# Substitutions in a minibinder against a NudB-like pyrophosphohydrolase

The target is a putative dihydroneopterin triphosphate pyrophosphohydrolase (Actinobacterial type, NudB-like) from Pseudomonadota.

Target sequence: MSDTVRRGERFVTRHAVRVILIDSNQSVLLLSTKDASNPDFIESWEVPGGGANPNESIHETAIREILEETGIKLTSDDLSNPLWKRDVLYSYRGERRLQHETICIAHINKSSPRLNLSGREPFETEDHQRYKWWSVKELQNTRATLYPKSLGTHITALINQKTVEEPIEIWD

Starting binder sequence: SRQQRALRELIAILQQQLPRLYAYLAALEAELRAAEVASGGDPDDPTVVYNKKAIEITEDAIVGATAILEDTIEELEELNQ

Backbone model:
């Protein structure tokens, strides 16, 4: 997420899938990148995922994006059905975006495994690219910015495979 | 123009989403009241805590959506002058 919606920006709709990866300790994987453009920036931690390609199913998008971002290989059997369908409104690179986002969960049978990040784009340094396996308690009590913003509020329901009905998230 | 069409589309989206936020807020508030009765007013009851946090998040989204909607309407009106 970047800027709020600004005057004169083009409007774009996109579709994305996110996967809450839950390890054998019930910890959740979040990814972070630095944003030094805001002097009051609090580090933002995001559920991995990304935009759907044409003709991809929800699970195909999830499998591809998770492999690319984390090196973790999922199958469709590892993935839940959608638990949270929502819209996200934000601005990015001169575009106003409405993102239709589907969130699934997947359990992995390892304890906080080390990620293989070699499948991602080249980077200047590893310092700009971090990950952490967060406990449920950490997610519920953190002051860090999370994506989804309400992840800490909903994480217990999602781990128990209950649907979440929160309809939209807005980044100003 | 393309710019005006994009602004009208954003206005329409926000006008659709705000009722969804208010409906969700109303459902959360009803759940909170029920949890308060069921727990005997226990402020640490898990359902009470959950609904209070979700209400706060939803109220913030309503404020943000409303502000963007108002700004977008103003921008469109300026382009029509």
């Amino acid at each position: 997420m970047s800027d709020t919606v600004r005057r004169g920006e083009r409007f774009v709709t996109r579709h994305a899938v996110r996967v809450i990866l839950i390890d054998s300790n019930q910890s959740v994987l979040l990814l972070s990148t630095k944003d030094a453009s805001n002097p009051d920036f609090i580090e933002s931690w995001e559920v991995p995922g990304g935009g759907a390609n044409p003709n991809e199913s929800i699970h195909e998008t999830a499998i591809r994006e998770i492999l690319e971002e984390t090196g973790i290989k999922l199958t469709s059997d590892d993935l839940s059905n959608p638990l949270w369908k929502r819209d996200v409104l934000y601005s990015y690179r001169g575009e106003r975006r409405l993102q239709h986002e589907t969130i699934c969960i997947a359990h992995i049978n390892k304890s906080s495994p080390r990620l293989n990040l070699s499948g991602r784009e080249p980077f200047e340094t590893e310092d700009h690219q971090r990950y952490k396996w967060w406990s449920v308690k950490e997610l519920q009590n953190t002051r860090a910015t999370l994506y989804p913003k309400s992840l800490g509020t909903h994480i217990t329901a999602l781990i128990n495979q209950k649907t979440v009905e929160e309809p939209i998230e807005i980044w100003d | 123009s393309r710019q005006q069409r994009a602004l009208r589309e954003l206005i329409a989206i926000l006008q659709q989403q705000l009722p969804r936020l208010y409906a969700y807020l109303a459902a959360l508030e009803a759940e909170l009241r029920a949890a308060e009765v069921a727990s005997g007013g226990d402020p640490d009851d898990p359902t009470v805590v959950y609904n209070k946090k979700a209400i706060e998040i939803t109220e913030d989204a309503i404020v943000g959506a409303t502000a963007i909607l108002e700004d977008t309407i103003e921008e469109l009106e300026e382009l029509n002058q």

All structures and effects described here come from computation, and none has been measured experimentally.

## Helix 2 and the target's C-terminal region

The first candidate carries A54H on binder helix 2, where alanine only grazes target T153. For A54H, predicted binding is higher. Histidine rests against target S150 and T153 and hydrogen-bonds to E166, probably filling space that a methyl group cannot reach. This becomes the parent sequence, on which further substitutions are made.

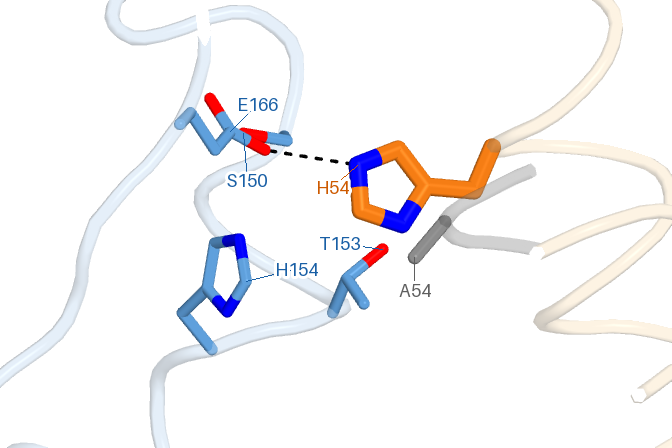
A54H is shown with the old side chain gray, the new one orange, and target S150, T153, H154 and E166 blue. In every panel, a dashed line is a polar contact in that particular model; a bond that most other predictions lack is treated as absent in the text.

Next is Q17V+Y50N+A61L. Binder Q17, on helix 1, hydrogen-bonds to the target's I168 backbone; on helix 2, Y50 bonds to target Q140, and A61 skims target I168 and I170. With these in place, the target is predicted to be engaged less well than by the parent sequence. V17 and L61 make packing contacts and N50 bonds to the target's T153 backbone, but the binder shifts. Losing the hydrogen bonds from binder Q17 and H54 may contribute.

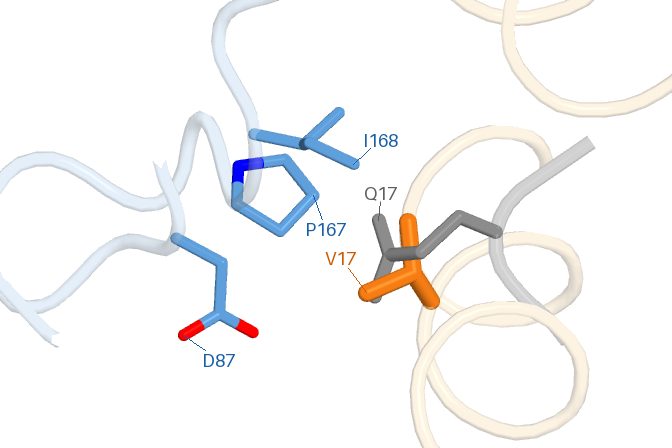
Q17V is shown beside target D87, P167 and I168.

Y50L+K53L+E74R changes helix 2, where Y50 and K53 hydrogen-bond to target Q140 and E74 has no lasting contact. This variant's computed affinity comes out ahead of the parent sequence, and all three substitutions are kept. L50 nestles against target Q140 and T153, while L53 and R74 find no consistent partner in this model. Compact nonpolar packing may suit the patch, though no substitution is tested alone.

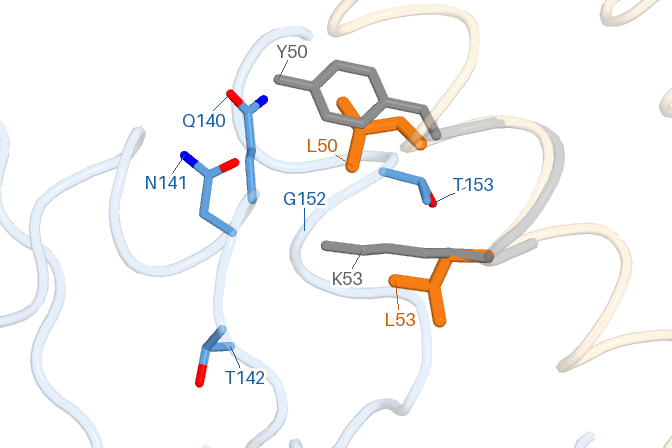
Y50L+K53L is shown near target Q140, G152 and T153.

## Around target R10 and I170

In A6E+A61N, the helix 1 alanine lies against target F11, and the helix 2 alanine hardly reaches target I168 and I170. For this pair, predicted binding is higher, and both carry forward. E6 forms a salt bridge with target R10 and bonds to the F11 backbone. N61 hydrogen-bonds to target K149 and the I170 backbone. Both appear to satisfy polar groups that an alanine side chain cannot, so either could account for the gain.

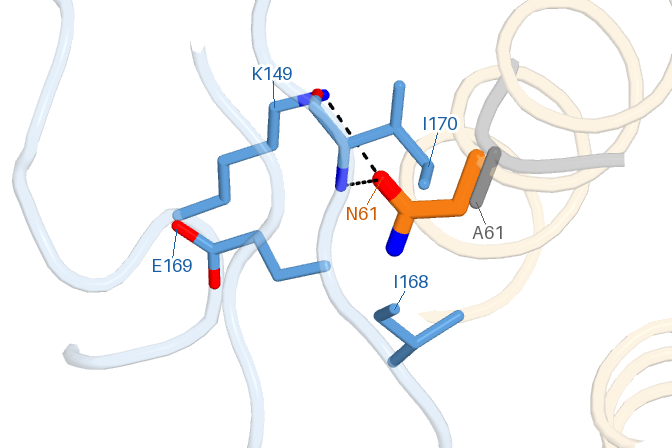
A61N is shown with target K149, I168, E169 and I170.

Q3N shortens a helix 1 side chain that brushes target G8. With Q3N in place, modelled engagement matches that of the parent sequence, which is retained. Asparagine merely brushes target R10, suggesting a peripheral position.

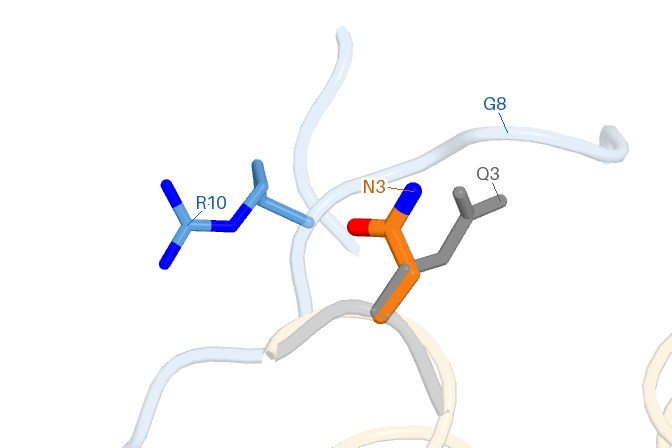
Q3N is shown near target G8 and R10.

H54R+D60E+I68W spans helix 2. H54 contacts target T153 and E166, D60 grazes target K149, and I68 rests on target L89 and R96. The predicted affinity comes out even, so the parent sequence stays. R54 trades the bond to target E166 for bonding to T153, and E60 remains marginal. W68 extends to target R6, Y90, I170 and the W171 backbone. These added contacts bring no net gain, perhaps because the substitutions offset one another.

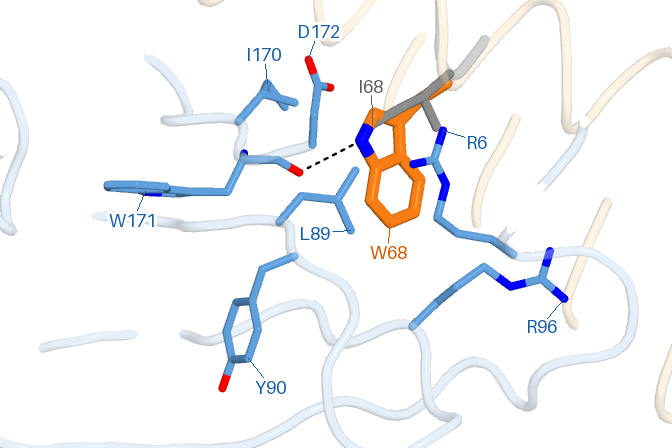
I68W is shown among target R6, L89, Y90, R96, I170 and W171.

## The target's P167 loop and F11 patch

R20Y replaces a helix 1 arginine that leans on target P167. For R20Y, predicted binding is steady, and the substitution is not kept. Tyrosine covers target E166 and P167, apparently serving as well as arginine's long stem. Binder N61 loses its bond to target K149 with no evident net cost.

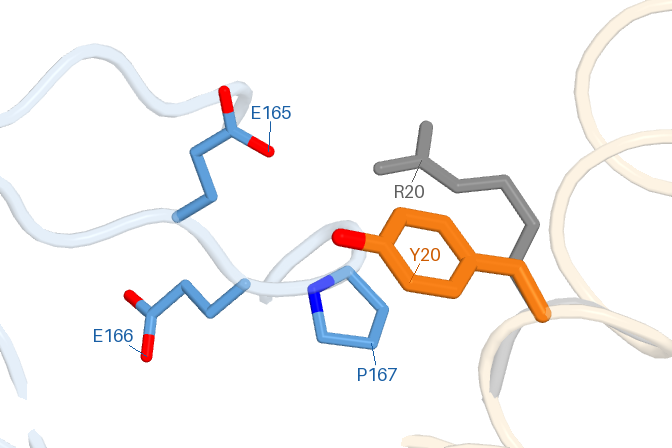
R20Y is shown beside target E165, E166 and P167.

L10G+A65Y+I68V alters nonpolar contacts on both helices. L10 sits against target F11, L89 and R96, A65 against target I170, and I68 against target L89 and R96. With these in place, predicted engagement is far worse than for the parent sequence. Y65 reaches target I168 and I170, but G10 and V68 scarcely meet the surface, and binder E6 loses its polar contacts. Hollowing out this patch is a likely cause, and glycine may also destabilize the helix.

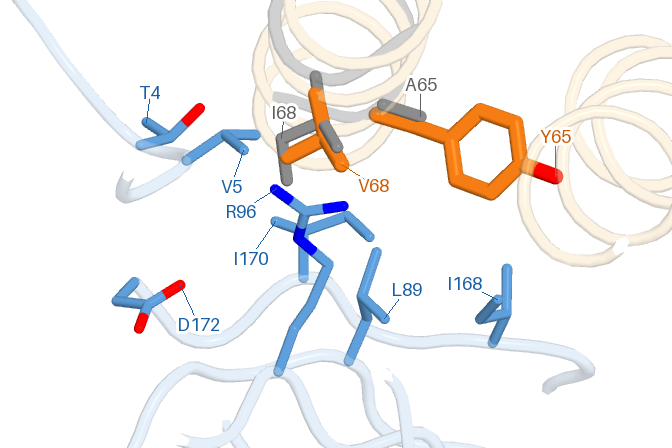
A65Y+I68V is shown with target L89, R96, I168 and I170.

E6I+Y24I+A65G replaces the glutamate paired with target R10, the helix 1 tyrosine on target E166 and P167, and the alanine on target I170. The computed affinity falls far behind the parent sequence. The binder cannot be placed reliably, so new contacts offer no explanation. A lost salt bridge, reduced packing and a more flexible helix could each contribute.

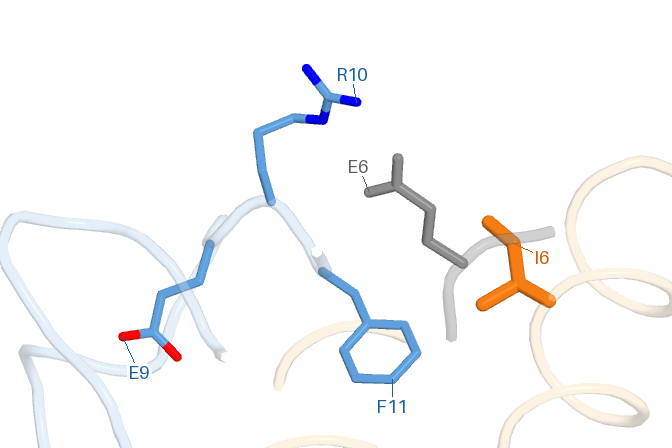
E6I, overlaid on the parent sequence's pose, is shown near target E9, R10 and F11.

In Q17M+I57K, the glutamine bonds to the target's I168 backbone, and the helix 2 isoleucine lies against target K149 and S150. For this pair, predicted binding is lower. M17 still touches target I168 but lacks the amide that made the bond. K57 bonds to the target's K149 backbone, bringing a positive charge near that lysine. Either the missing amide or the charge could be responsible.

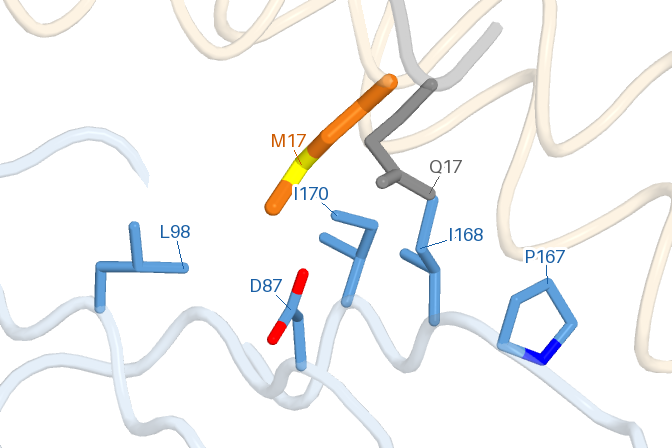
Q17M is shown with target D87, P167 and I168.

## The edges of the interface

R20L+D60E+E75N changes the arginine on target P167, the aspartate near target K149, and a helix 2 glutamate that touches target R7 and bonds to the G8 backbone. With these in place, the target is predicted to be engaged about as well as by the parent sequence, which stays. L20 preserves the packing, while E60 and N75 make only glancing contact. The bond to target G8 therefore seems dispensable here.

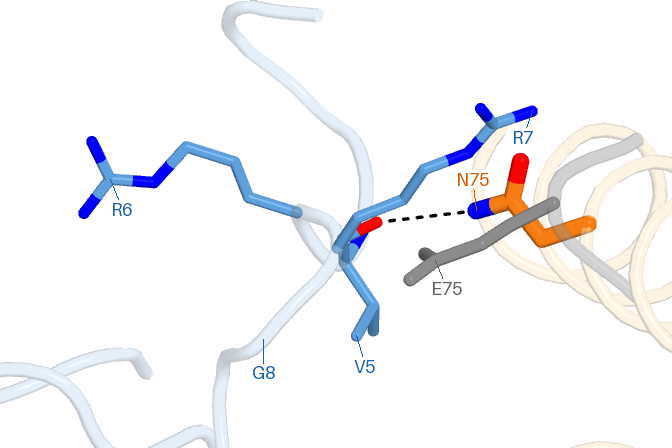
E75N is shown near target V5, R6, R7 and G8.

Y24N+E78W replaces the ring over target E166 and P167 and a helix 2 glutamate salt-bridged to target R7. The modelled affinity comes out behind the parent sequence. N24 hardly reaches its loop, and W78 lies against target R6 instead. Lost ring packing, lost charge pairing or both may explain the drop.

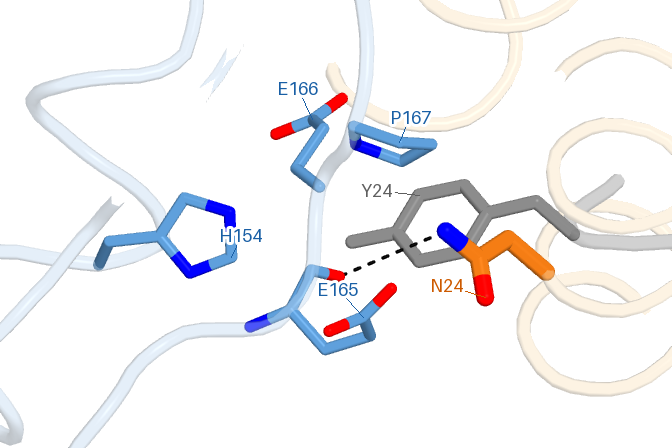
Y24N is shown beside target H154, E165, E166 and P167.

## The target's strands and K149 loop

L10F enlarges the helix 1 leucine set against target F11, L89 and R96. For L10F, predicted binding is lower. Phenylalanine keeps the same partners, but binder E6 loses its backbone bond to target F11, and binder E9 no longer touches that residue. The ring probably crowds its neighbours out of position.

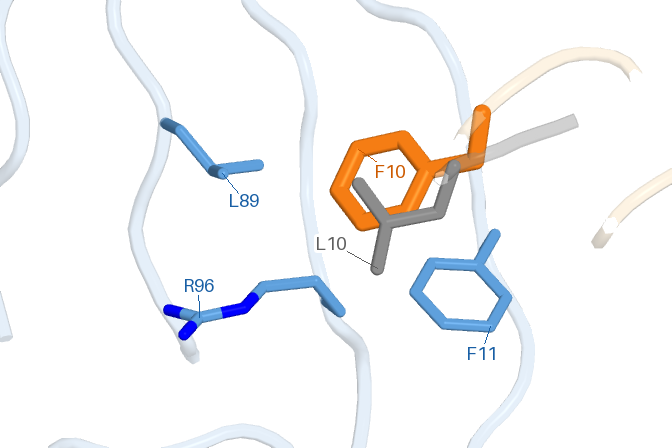
L10F is shown with target F11, L89 and R96.

In Y24R+H54E+I57E, the tyrosine covers target E166 and P167, the histidine bonds to target E166, and the isoleucine meets target K149 and S150. With these in place, modelled engagement is far poorer than for the parent sequence. R24 retains only target P167, E54 bonds to target T153, and E57 retains only target K149. Charged groups are costly to strip of water, and E54 may also repel target E166.

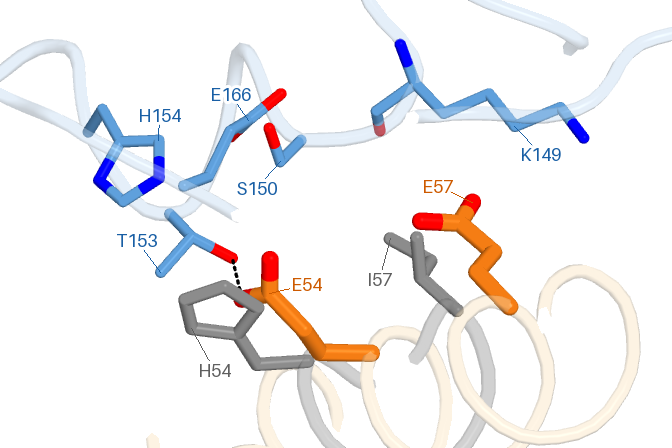
H54E+I57E is shown near target K149, S150, T153 and E166.

L10W+N61Y replaces the leucine on the target's F11 patch and the asparagine bonded to target K149 and I170. The predicted affinity trails that of the parent sequence. W10 spreads to target R97 and L98, while Y61 lies on target E169 and I170 without hydrogen bonding. The binder shifts and its E6 loses its polar contacts, suggesting that the added bulk disturbs the fit.

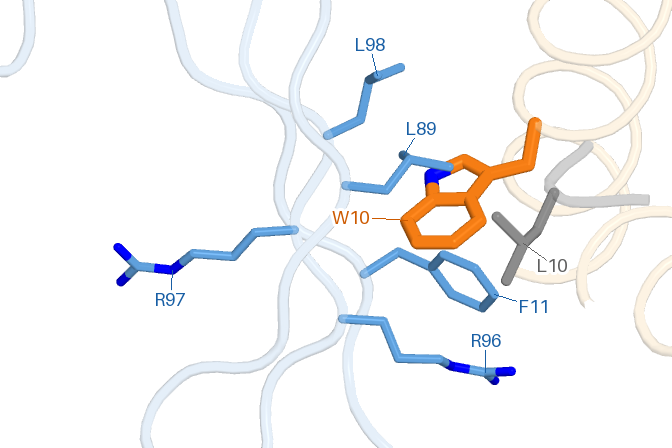
L10W is shown among target F11, L89, R96, R97 and L98.

## The whole interface

The best design overall carries A6E+Y50L+K53L+A54H+A61N+E74R, and its predicted binding is far better than that of the starting design.

Final binder sequence: SRQQRELRELIAILQQQLPRLYAYLAALEAELRAAEVASGGDPDDPTVVLNKLHIEITEDNIVGATAILEDTIRELEELNQ

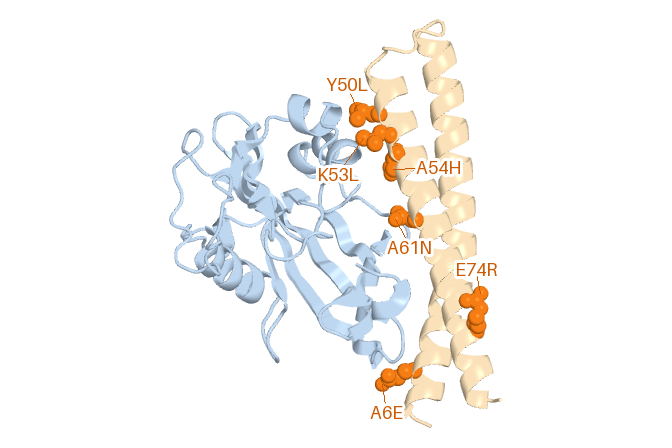
The final complex is shown with the target pale blue, the binder pale orange, and side chains that differ from the start as orange spheres.

The predictions favor medium-sized nonpolar side chains at binder positions 10, 50 and 57, facing target F11, T153 and S150 respectively. They also favor tyrosine at 24 over target P167 and a substantial hydrophobic residue at 68 against target L89. Around this packing, they prefer polar groups with specific partners: binder E6 with target R10 and the F11 backbone, binder Q17 and N61 with the target's I168 and I170 backbones, and binder H54 with target E166. Most of these preferences are inferred from combined substitutions, with the most direct evidence at positions 10 and 54.

Binder positions 3, 20, 60 and 75 appear to tolerate the changes tried. The predictions argue against glycine or aromatic rings at 10 and, less certainly, against charge at 57, an acid at 54, or giving up Q17 or Y24. They favor a close fit that preserves neighbouring interactions over bulk that simply touches more of the target.